Reading a binder on a phenylalanine-rich surface, one mutant at a time

The target is a DUF192 domain-containing protein from Archaea, and the sequence used here may be only one domain of it. The binder is a minibinder of 85 residues. Every verdict on binding below is a prediction that rests on a computed score of a modelled interface; the structures are models too, and nothing has been measured.

Target sequence: MKLKINNEFYEFTLCNTFFSKFKGLMFSKKKNLLFSFPVKTKPLIHMFFVFYPITIITLDESYRILEYKYIYPFQLFLPKYKVKYILEIPKKIEANKVFFIDKAY

Starting binder sequence: SREDRDVIAAAKSVIRGGAAIKFPGEEIVSVTARLSKDGRSVTATATTKSGRSLTATFRRSNLRIVAEAMKEDPSFQPFSRYFQQ

Backbone model:
């Protein structure tokens, strides 16, 4: 699945099952994850056993950015708003460069 | 204290989940956790039947958040990036 961020296309692996959301990037090489929830929710996002920092971008059902934060191994993040999607990207993306996400699929 | 027990239990849940991911298909036979001398961290170890182990140290402040989530949702698993309201 491809999304456009800062005029670049990024390839994402879809996490829409309980197990894929449970595992996330734990003990994994770097890859981009898209979390999809059946209804908006406030998930507790954790970095336990993720050994590199990641950019987290939370999205509403219209792919509008709600929050983004660069978080480090073993930290936690609790969204301020209910989210429909979460992007996890093991790359630092500056805040002012994440204004438009275009759905490629 | 009660919070001490809660953060120790949270660390045990987290290390068990980590071991399940790191050692898929293996039976976990031991989960231990120890609060640090200064009370600010918990070190936990999960060991499989084959003798493989996972050890990690977690900050008390993070474990407090996990413990609260575990109380609010009995189905909560600490490695889920999904928490139903």
């Amino acid at each position: 699945m491809k999304l456009k961020i800062n005029n670049e296309f990024y390839e994402f692996t879809l996490c829409n099952t309980f197990f894929s959301k449970f595992k996330g990037l734990m003990f994994s090489k770097k890859k981009n994850l898209l979390f999809s929830f059946p209804v908006k929710t406030k998930p507790l996002i954790h970095m336990f056993f993720v050994f590199y920092p990641i950019t987290i971008i939370t999205l509403d059902e219209s792919y509008r950015i709600l929050e983004y934060k660069y978080i480090y191994p073993f930290q936690l993040f609790l969204p301020k708003y209910k989210v429909k999607y979460i992007l996890e990207i093991p790359k630092k993306i500056e805040a002012n460069k994440v204004f438009f996400i275009d759905k490629a699929y | 204290s009660r919070e001490d027990r809660d953060v120790i239990a949270a660390a045990k849940s987290v290390i068990r989940g980590g071991a399940a991911i790191k050692f898929p298909g293996e039976e976990i036979v031991s989960v231990t956790a120890r609060l640090s001398k200064d009370g600010r961290s918990v070190t936990a170890t999960a060991t499989t039947k084959s003798g493989r182990s996972l050890t990690a140290t977690f900050r008390r402040s993070n474990l407090r958040i996990v413990a609260e989530a575990m109380k609010e949702d009995p189905s909560f698993q600490p490695f889920s990036r999904y928490f139903q309201q």

In the starting model, the binder covers a greasy patch of the target with two helices, a strand and a C-terminal tail. On helix 1, Val14 lies against target Phe48, Ile21 sits among target Phe19, Phe22, Lys23, Met26 and Phe27, and Lys22 rests on Phe27. On strand 3, Leu54, Ala56 and Phe58 cover target Phe27, Phe48, Phe49 and Phe74. On helix 2, the side chain of Asn62 hydrogen-bonds to the backbone of target Phe74, while Ile65 and Val66 meet Leu76 and Phe48. In the tail, Phe76, Gln77 and Phe79 reach Leu44, Phe18, Phe22 and His46. This design is the first parent.

1. What happens with Asp4Glu + Ser80Pro + Tyr82Phe? Asp4, on helix 1, has no steady contact with the target, nor does Tyr82 in the tail; Ser80 only grazes target Phe22. The modelled interface improves, and this mutant becomes the parent. The binder shifts, and Phe82 now nestles among target Phe35, Phe37, Pro43, Ile45 and Ile86, while the backbone of Pro80 hydrogen-bonds to His46. Glu4 still touches nothing. Losing tyrosine's polar hydroxyl may suit that greasy setting, but the three edits came together, so none can claim the gain.

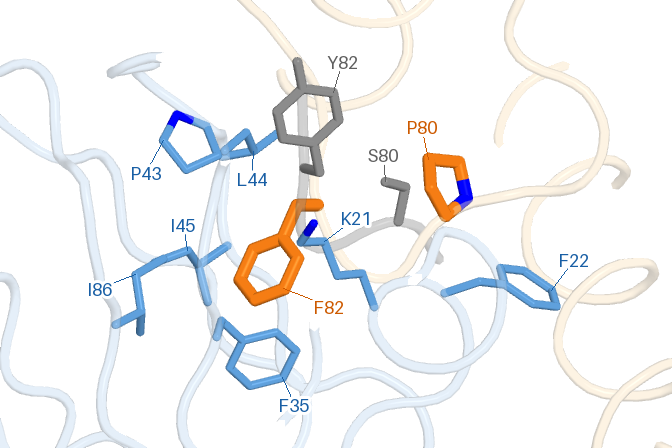
Close-up of Tyr82Phe and Ser80Pro, with the old side chains gray, the new ones orange and target residues Lys21, Phe22, Phe35, Pro43, Leu44, Ile45 and Ile86 blue. Only one of the repeated predictions is pictured each time, with dashes for its possible hydrogen bonds; the text counts only contacts that most of the models share.

2. Can the tail and helix 2 take Ile65Met + Pro80Ile + Phe82Ala? In the parent, Ile65 touches target Leu44, Leu76 and Leu78, Pro80 offers its backbone hydrogen bond to His46, and Phe82 fills its greasy surroundings. The modelled interaction gets much weaker, so the parent stays. Met65 keeps Leu44 and Leu76 but not Leu78, and neither Ile80 nor Ala82 holds a steady contact. Alanine is probably too small to replace the phenylalanine, though the share of each edit is unknown.

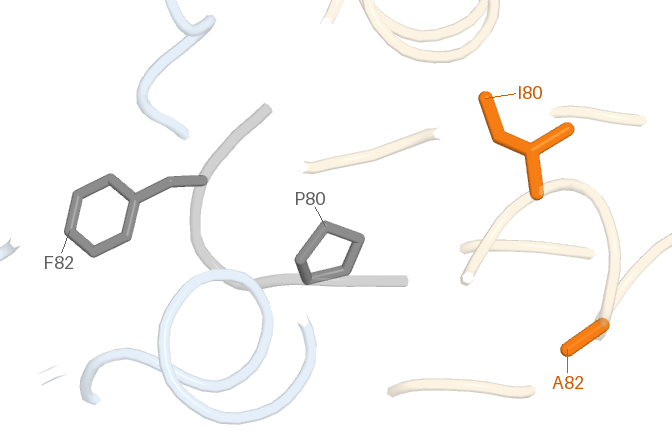
Close-up of Phe82Ala and Pro80Ile, with the old binder laid onto the new pose and no target residue close enough to be drawn.

3. How does the parent respond to Gly18Arg + Phe82Leu? Gly18, on helix 1, brushes lightly against target Met26, Phe27 and Phe49; Phe82 has the contacts just described. The pair is predicted to be strongly deleterious, and the parent is kept. The model gives no trustworthy placement for the mutant, so there are no new contacts to read. A large, charged arginine beside greasy residues is a plausible problem, but the leucine edit may share the blame.

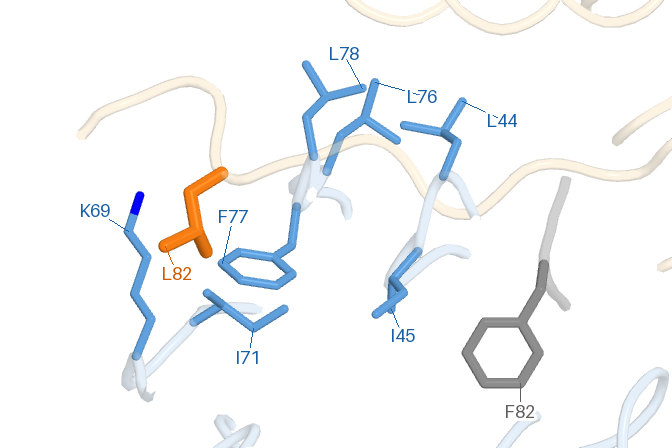
Close-up of Phe82Leu, laid onto the earlier design's pose, with target residues Leu44, Ile45, Lys69, Ile71, Leu76, Phe77 and Leu78.

4. Suppose the tail alone is edited, with Pro80Ala + Phe82Met + Gln84Glu. The parent's Pro80 and Phe82 are as before, and Gln84 hydrogen-bonds to target Thr41. What follows? The mutant is predicted to be about neutral, and the parent remains in place. The pose shifts: Met82 moves to target Phe18, while Ala80 and Glu84 have no steady contact. Methionine is also large and greasy, which may help it stand in for phenylalanine, but the contacts do not explain why so many losses cost so little.

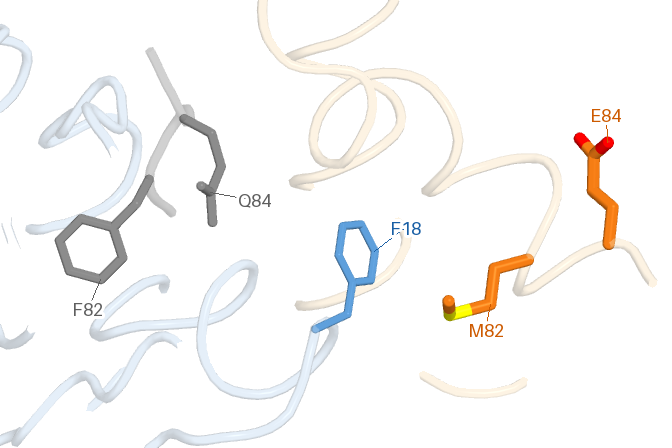
Close-up of Phe82Met and Gln84Glu, with the old binder laid onto the new pose and target residue Phe18.

5. Is there room for Asn62Gln + Phe82Leu + Phe83Tyr? Asn62 bonds through its side chain to the backbone of target Phe74 and also touches Leu76. Phe83 pairs backbone to backbone with target Leu44 and lies against Leu44 and His46; Phe82 sits in its greasy site. The modelled interface deteriorates badly, and the parent is unchanged. No dependable pose emerges. Glutamine has the same amide on a longer chain, which may misplace it, yet the three edits cannot be separated.

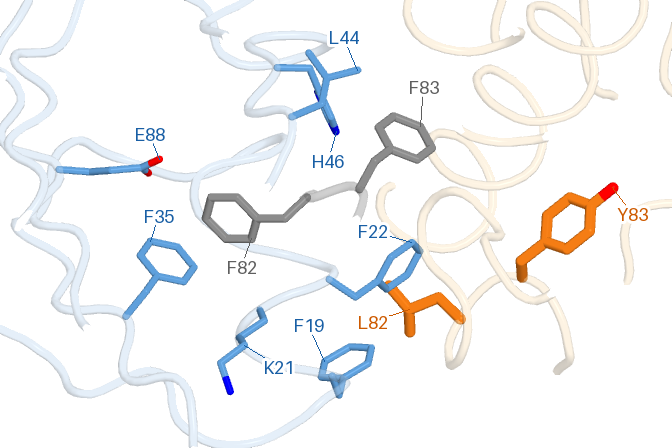
Close-up of Phe82Leu and Phe83Tyr, laid onto the earlier design's pose, with target residues Phe19, Lys21, Phe22, Phe35, Leu44, His46 and Glu88.

6. What do the helices make of Lys22Gln + Ile65Leu? Lys22 lies along target Phe27, and Ile65 meets Leu44, Leu76 and Leu78. By prediction, the interaction becomes far weaker, so neither edit is carried forward. The model does not settle on a pose. Glutamine is shorter than lysine and uncharged, while leucine is about as greasy as isoleucine; that makes the lysine edit a suspect, not a proven cause.

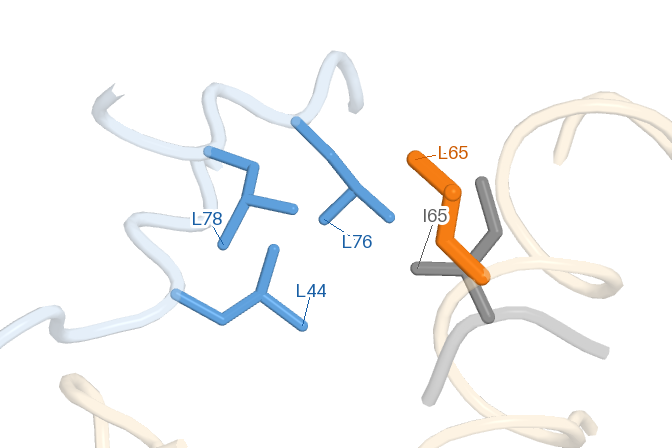
Close-up of Ile65Leu, with target residues Leu44, Leu76 and Leu78.

7. And Lys22Val + Phe82Val? The same lysine gives up its place beside target Phe27, and the phenylalanine in the tail gives up its site among Phe35, Phe37, Pro43, Ile45 and Ile86. This mutant is predicted to be highly deleterious, leaving the parent as it was. Its position on the target cannot be modelled with confidence. Valine is greasy but much smaller than either old side chain, so lost reach is a reasonable inference, with the blame still undivided.

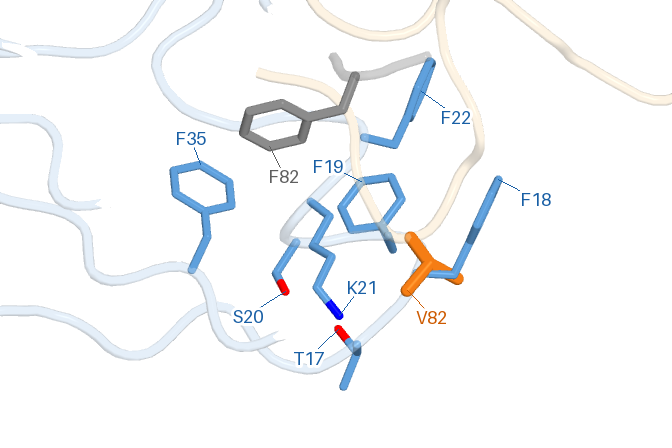
Close-up of Phe82Val, laid onto the earlier design's pose, with target residues Thr17, Phe18, Phe19, Ser20, Lys21, Phe22 and Phe35.

8. Where does Ile15Val + Leu54Ala + Pro80Asp lead? Ile15, on helix 1, touches target Phe49; Leu54, on strand 3, covers Phe27 and Phe49; Pro80 contributes its backbone bond to His46. The modelled interaction is severely weakened, and the parent holds. Again the pose is unreliable. Two edits trim greasy side chains and the third adds a negative charge, any of which could hurt, and the trial cannot say which does.

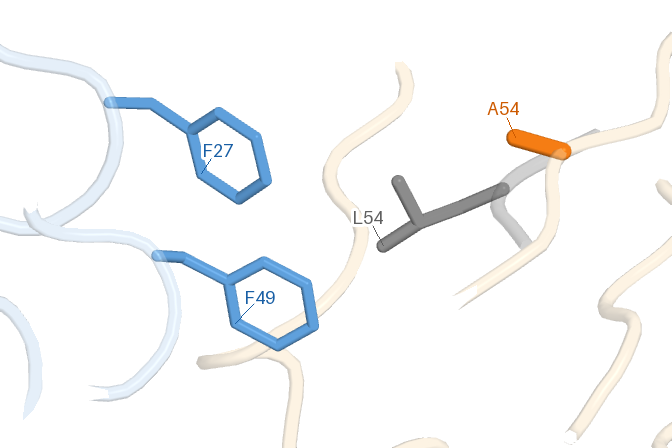
Close-up of Leu54Ala, laid onto the earlier design's pose, with target residues Phe27 and Phe49.

9. What does a single edit, Gln84Pro, do? Gln84 hydrogen-bonds to target Thr41, and proline cannot replace that side-chain bond. The mutant is predicted to be beneficial, and it becomes the new parent. Pro84 makes only a marginal contact with target Lys42, but its neighbour Gln85 now bonds to the backbone of Pro43 and rests against Pro43 and Leu44. Since this edit stands alone, the gain belongs to it; proline's rigidity may help steer the end of the tail.

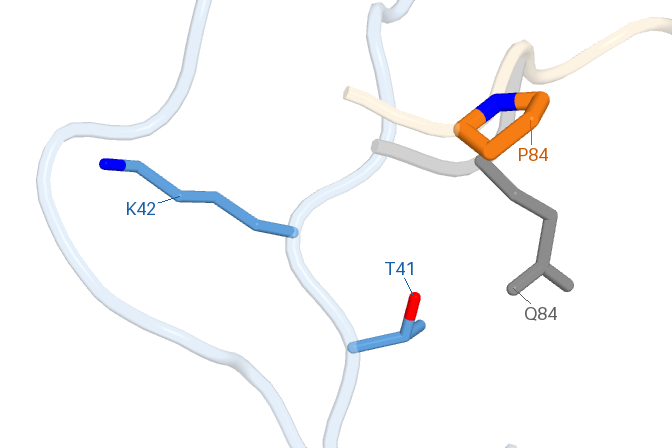
Close-up of Gln84Pro, with target residues Thr41 and Lys42.

10. Consider Leu54Arg + Asn62Pro + Phe82Trp. Leu54 covers target Phe27 and Phe49, Asn62 holds the backbone of Phe74, and Phe82 now touches Lys21 as well as its earlier partners. Does the new parent absorb all this? The modelled interface deteriorates sharply, and the parent stands. No pose can be trusted. Proline within a helix usually disturbs it, and arginine puts charge against two phenylalanines, so the tryptophan cannot be judged on its own.

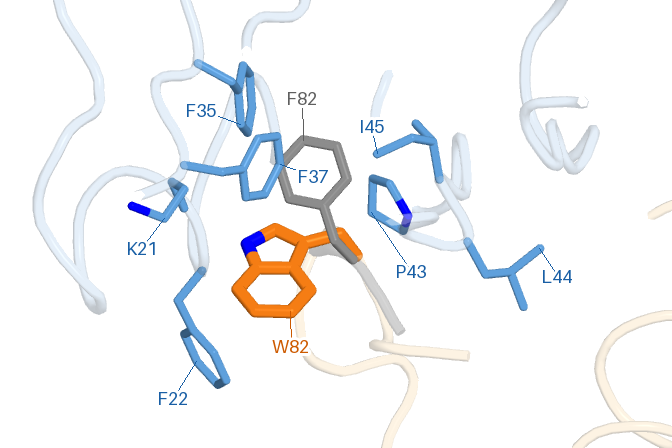
Close-up of Phe82Trp, with target residues Lys21, Phe22, Phe35, Phe37, Pro43, Leu44 and Ile45.

11. Would an aromatic ring serve at the same strand position, in Leu54Tyr alone? The leucine lies against target Phe27 and Phe49. The edit is predicted to be strongly deleterious, and the parent is retained. Tyr54 still reaches both phenylalanines, yet Gln85, in the tail, loses its bonds to target Lys42 and Pro43 and its contact with Leu44. The bulkier, more polar side chain may fit less well, though its own contacts do not show the fault.

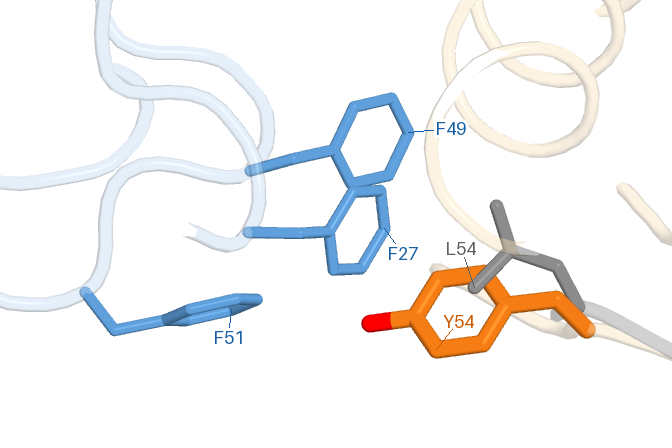
Close-up of Leu54Tyr, with target residues Phe27, Phe49 and Phe51.

12. What if the strand's phenylalanine becomes aliphatic, in Phe58Ile? Phe58 lies against target Phe48, Phe49 and Phe74. The modelled interaction gets far weaker, so the edit is dropped. Ile58 keeps only Phe48, and Gln85 loses Leu44. The likely reason is size: isoleucine is greasy too, but it is smaller and has no aromatic ring to span three phenylalanines.

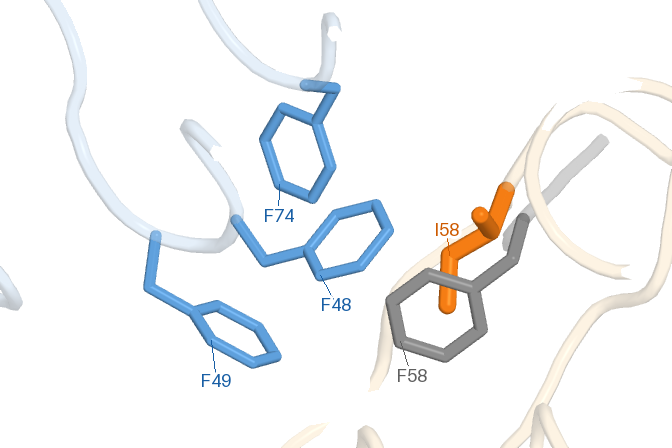
Close-up of Phe58Ile, with target residues Phe48, Phe49 and Phe74.

13. Does helix 1 gain or lose from Val14Glu? Val14 rests on target Phe48. Prediction puts this mutant far below the parent, which goes on unchanged. Glu14 does find a hydrogen bond to target His46 and still touches Phe48, but Phe79 loses His46 and Phe48, and Arg81 loses its backbone pairing with Phe22. A charge set among greasy groups probably costs more than one new bond repays.

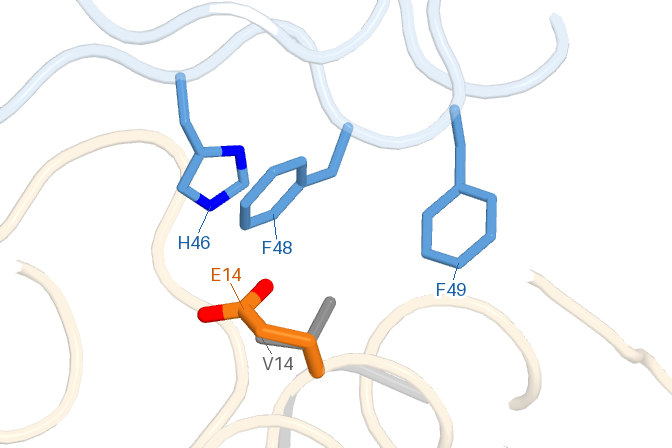
Close-up of Val14Glu, with target residues His46, Phe48 and Phe49.

14. Lysine 22 comes up again, now alone, as Lys22Tyr. Could a ring do better against target Phe27? The modelled interface deteriorates heavily, and the parent keeps its lysine. With no credible pose, the new contacts are unknown. Being aromatic is evidently not enough in the model; what tyrosine lacks is lysine's flexible chain and positive charge, which may be what matters.

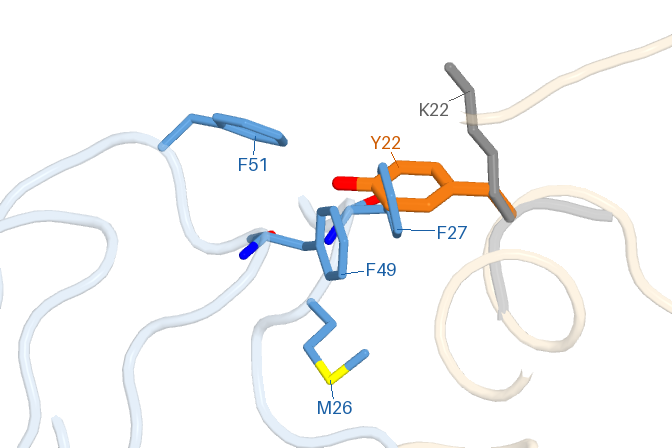
Close-up of Lys22Tyr, laid onto the earlier design's pose, with target residues Met26, Phe27, Phe49 and Phe51.

15. And if the charge is reversed, with Lys22Glu? The old contact is the same one, with target Phe27. This edit too is predicted to be severely deleterious, and the parent does not change. The modelled placement is again uncertain. Glutamate is shorter and negative, so it loses both the reach and the positive charge of lysine, consistent with the other replacements tried here.

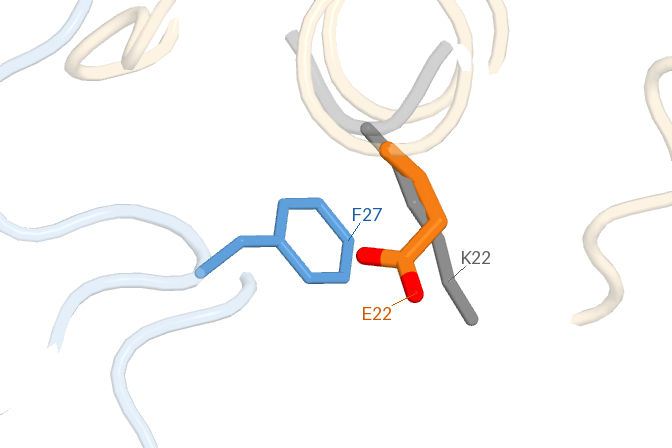
Close-up of Lys22Glu, laid onto the earlier design's pose, with target residue Phe27.

16. Finally, how does the tail take Gln77Gly + Phe83Pro? In the parent, Gln77 has no steady contact, while Phe83 pairs with the backbone of target Leu44 and touches Leu44 and His46. The modelled interaction gets stronger, and the mutant becomes the parent. The pose shifts: Pro83 settles on target Phe22, and Ala69, on helix 2, reaches Leu44. Phe79 loses His46 and Phe48, and Pro80 loses its backbone bond to His46. Glycine loosens a chain and proline stiffens it, so the tail may simply settle differently; the two effects are not separated.

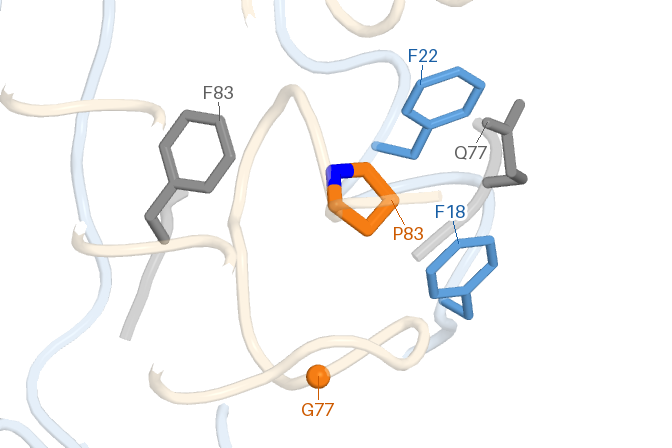
Close-up of Phe83Pro and Gln77Gly, with the old binder laid onto the new pose and target residues Phe18 and Phe22.

This last mutant is the best design overall, predicted to be far better than the start. It carries Asp4Glu, Gln77Gly, Ser80Pro, Tyr82Phe, Phe83Pro and Gln84Pro.

Final binder sequence: SREERDVIAAAKSVIRGGAAIKFPGEEIVSVTARLSKDGRSVTATATTKSGRSLTATFRRSNLRIVAEAMKEDPSFGPFPRFPPQ

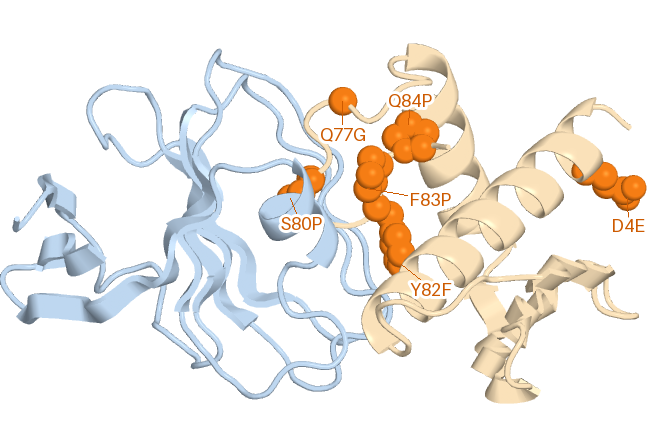
The whole final complex, with the target pale blue, the binder pale orange and the side chains that differ from the start shown as orange spheres.

What does this target want from a binder? The predictions favor a greasy core matched to its phenylalanines. Position 14 should stay small and greasy, since glutamate alone is costly. Position 54 favors leucine: tyrosine alone fails in the model, and alanine and arginine fail in company. Position 58 favors phenylalanine over isoleucine. Position 22 favors lysine, the clearest preference of all, as tyrosine and glutamate each fail alone and glutamine and valine fail in combinations. Ile21, never edited, sits amid five target residues and is sensibly left alone.

On helix 2, Asn62 and Ile65 look worth keeping for their contacts with target Phe74 and the leucines, but they were only edited alongside other positions. In the tail, proline at 84 is favored on its own evidence; proline at 80 and 83 and glycine at 77 arrived in helpful groups. Position 82 seems to want a large, greasy side chain: phenylalanine came with a gain and methionine was tolerated, while the losses with alanine, leucine, valine and tryptophan are all clouded by other edits. In the final model Phe82 lies against target His46 and Phe48, and Arg81 beside it forms a salt bridge with target Glu88. What the predictions advise against is charge or polarity facing the phenylalanines, and judging an edit by its new contacts alone.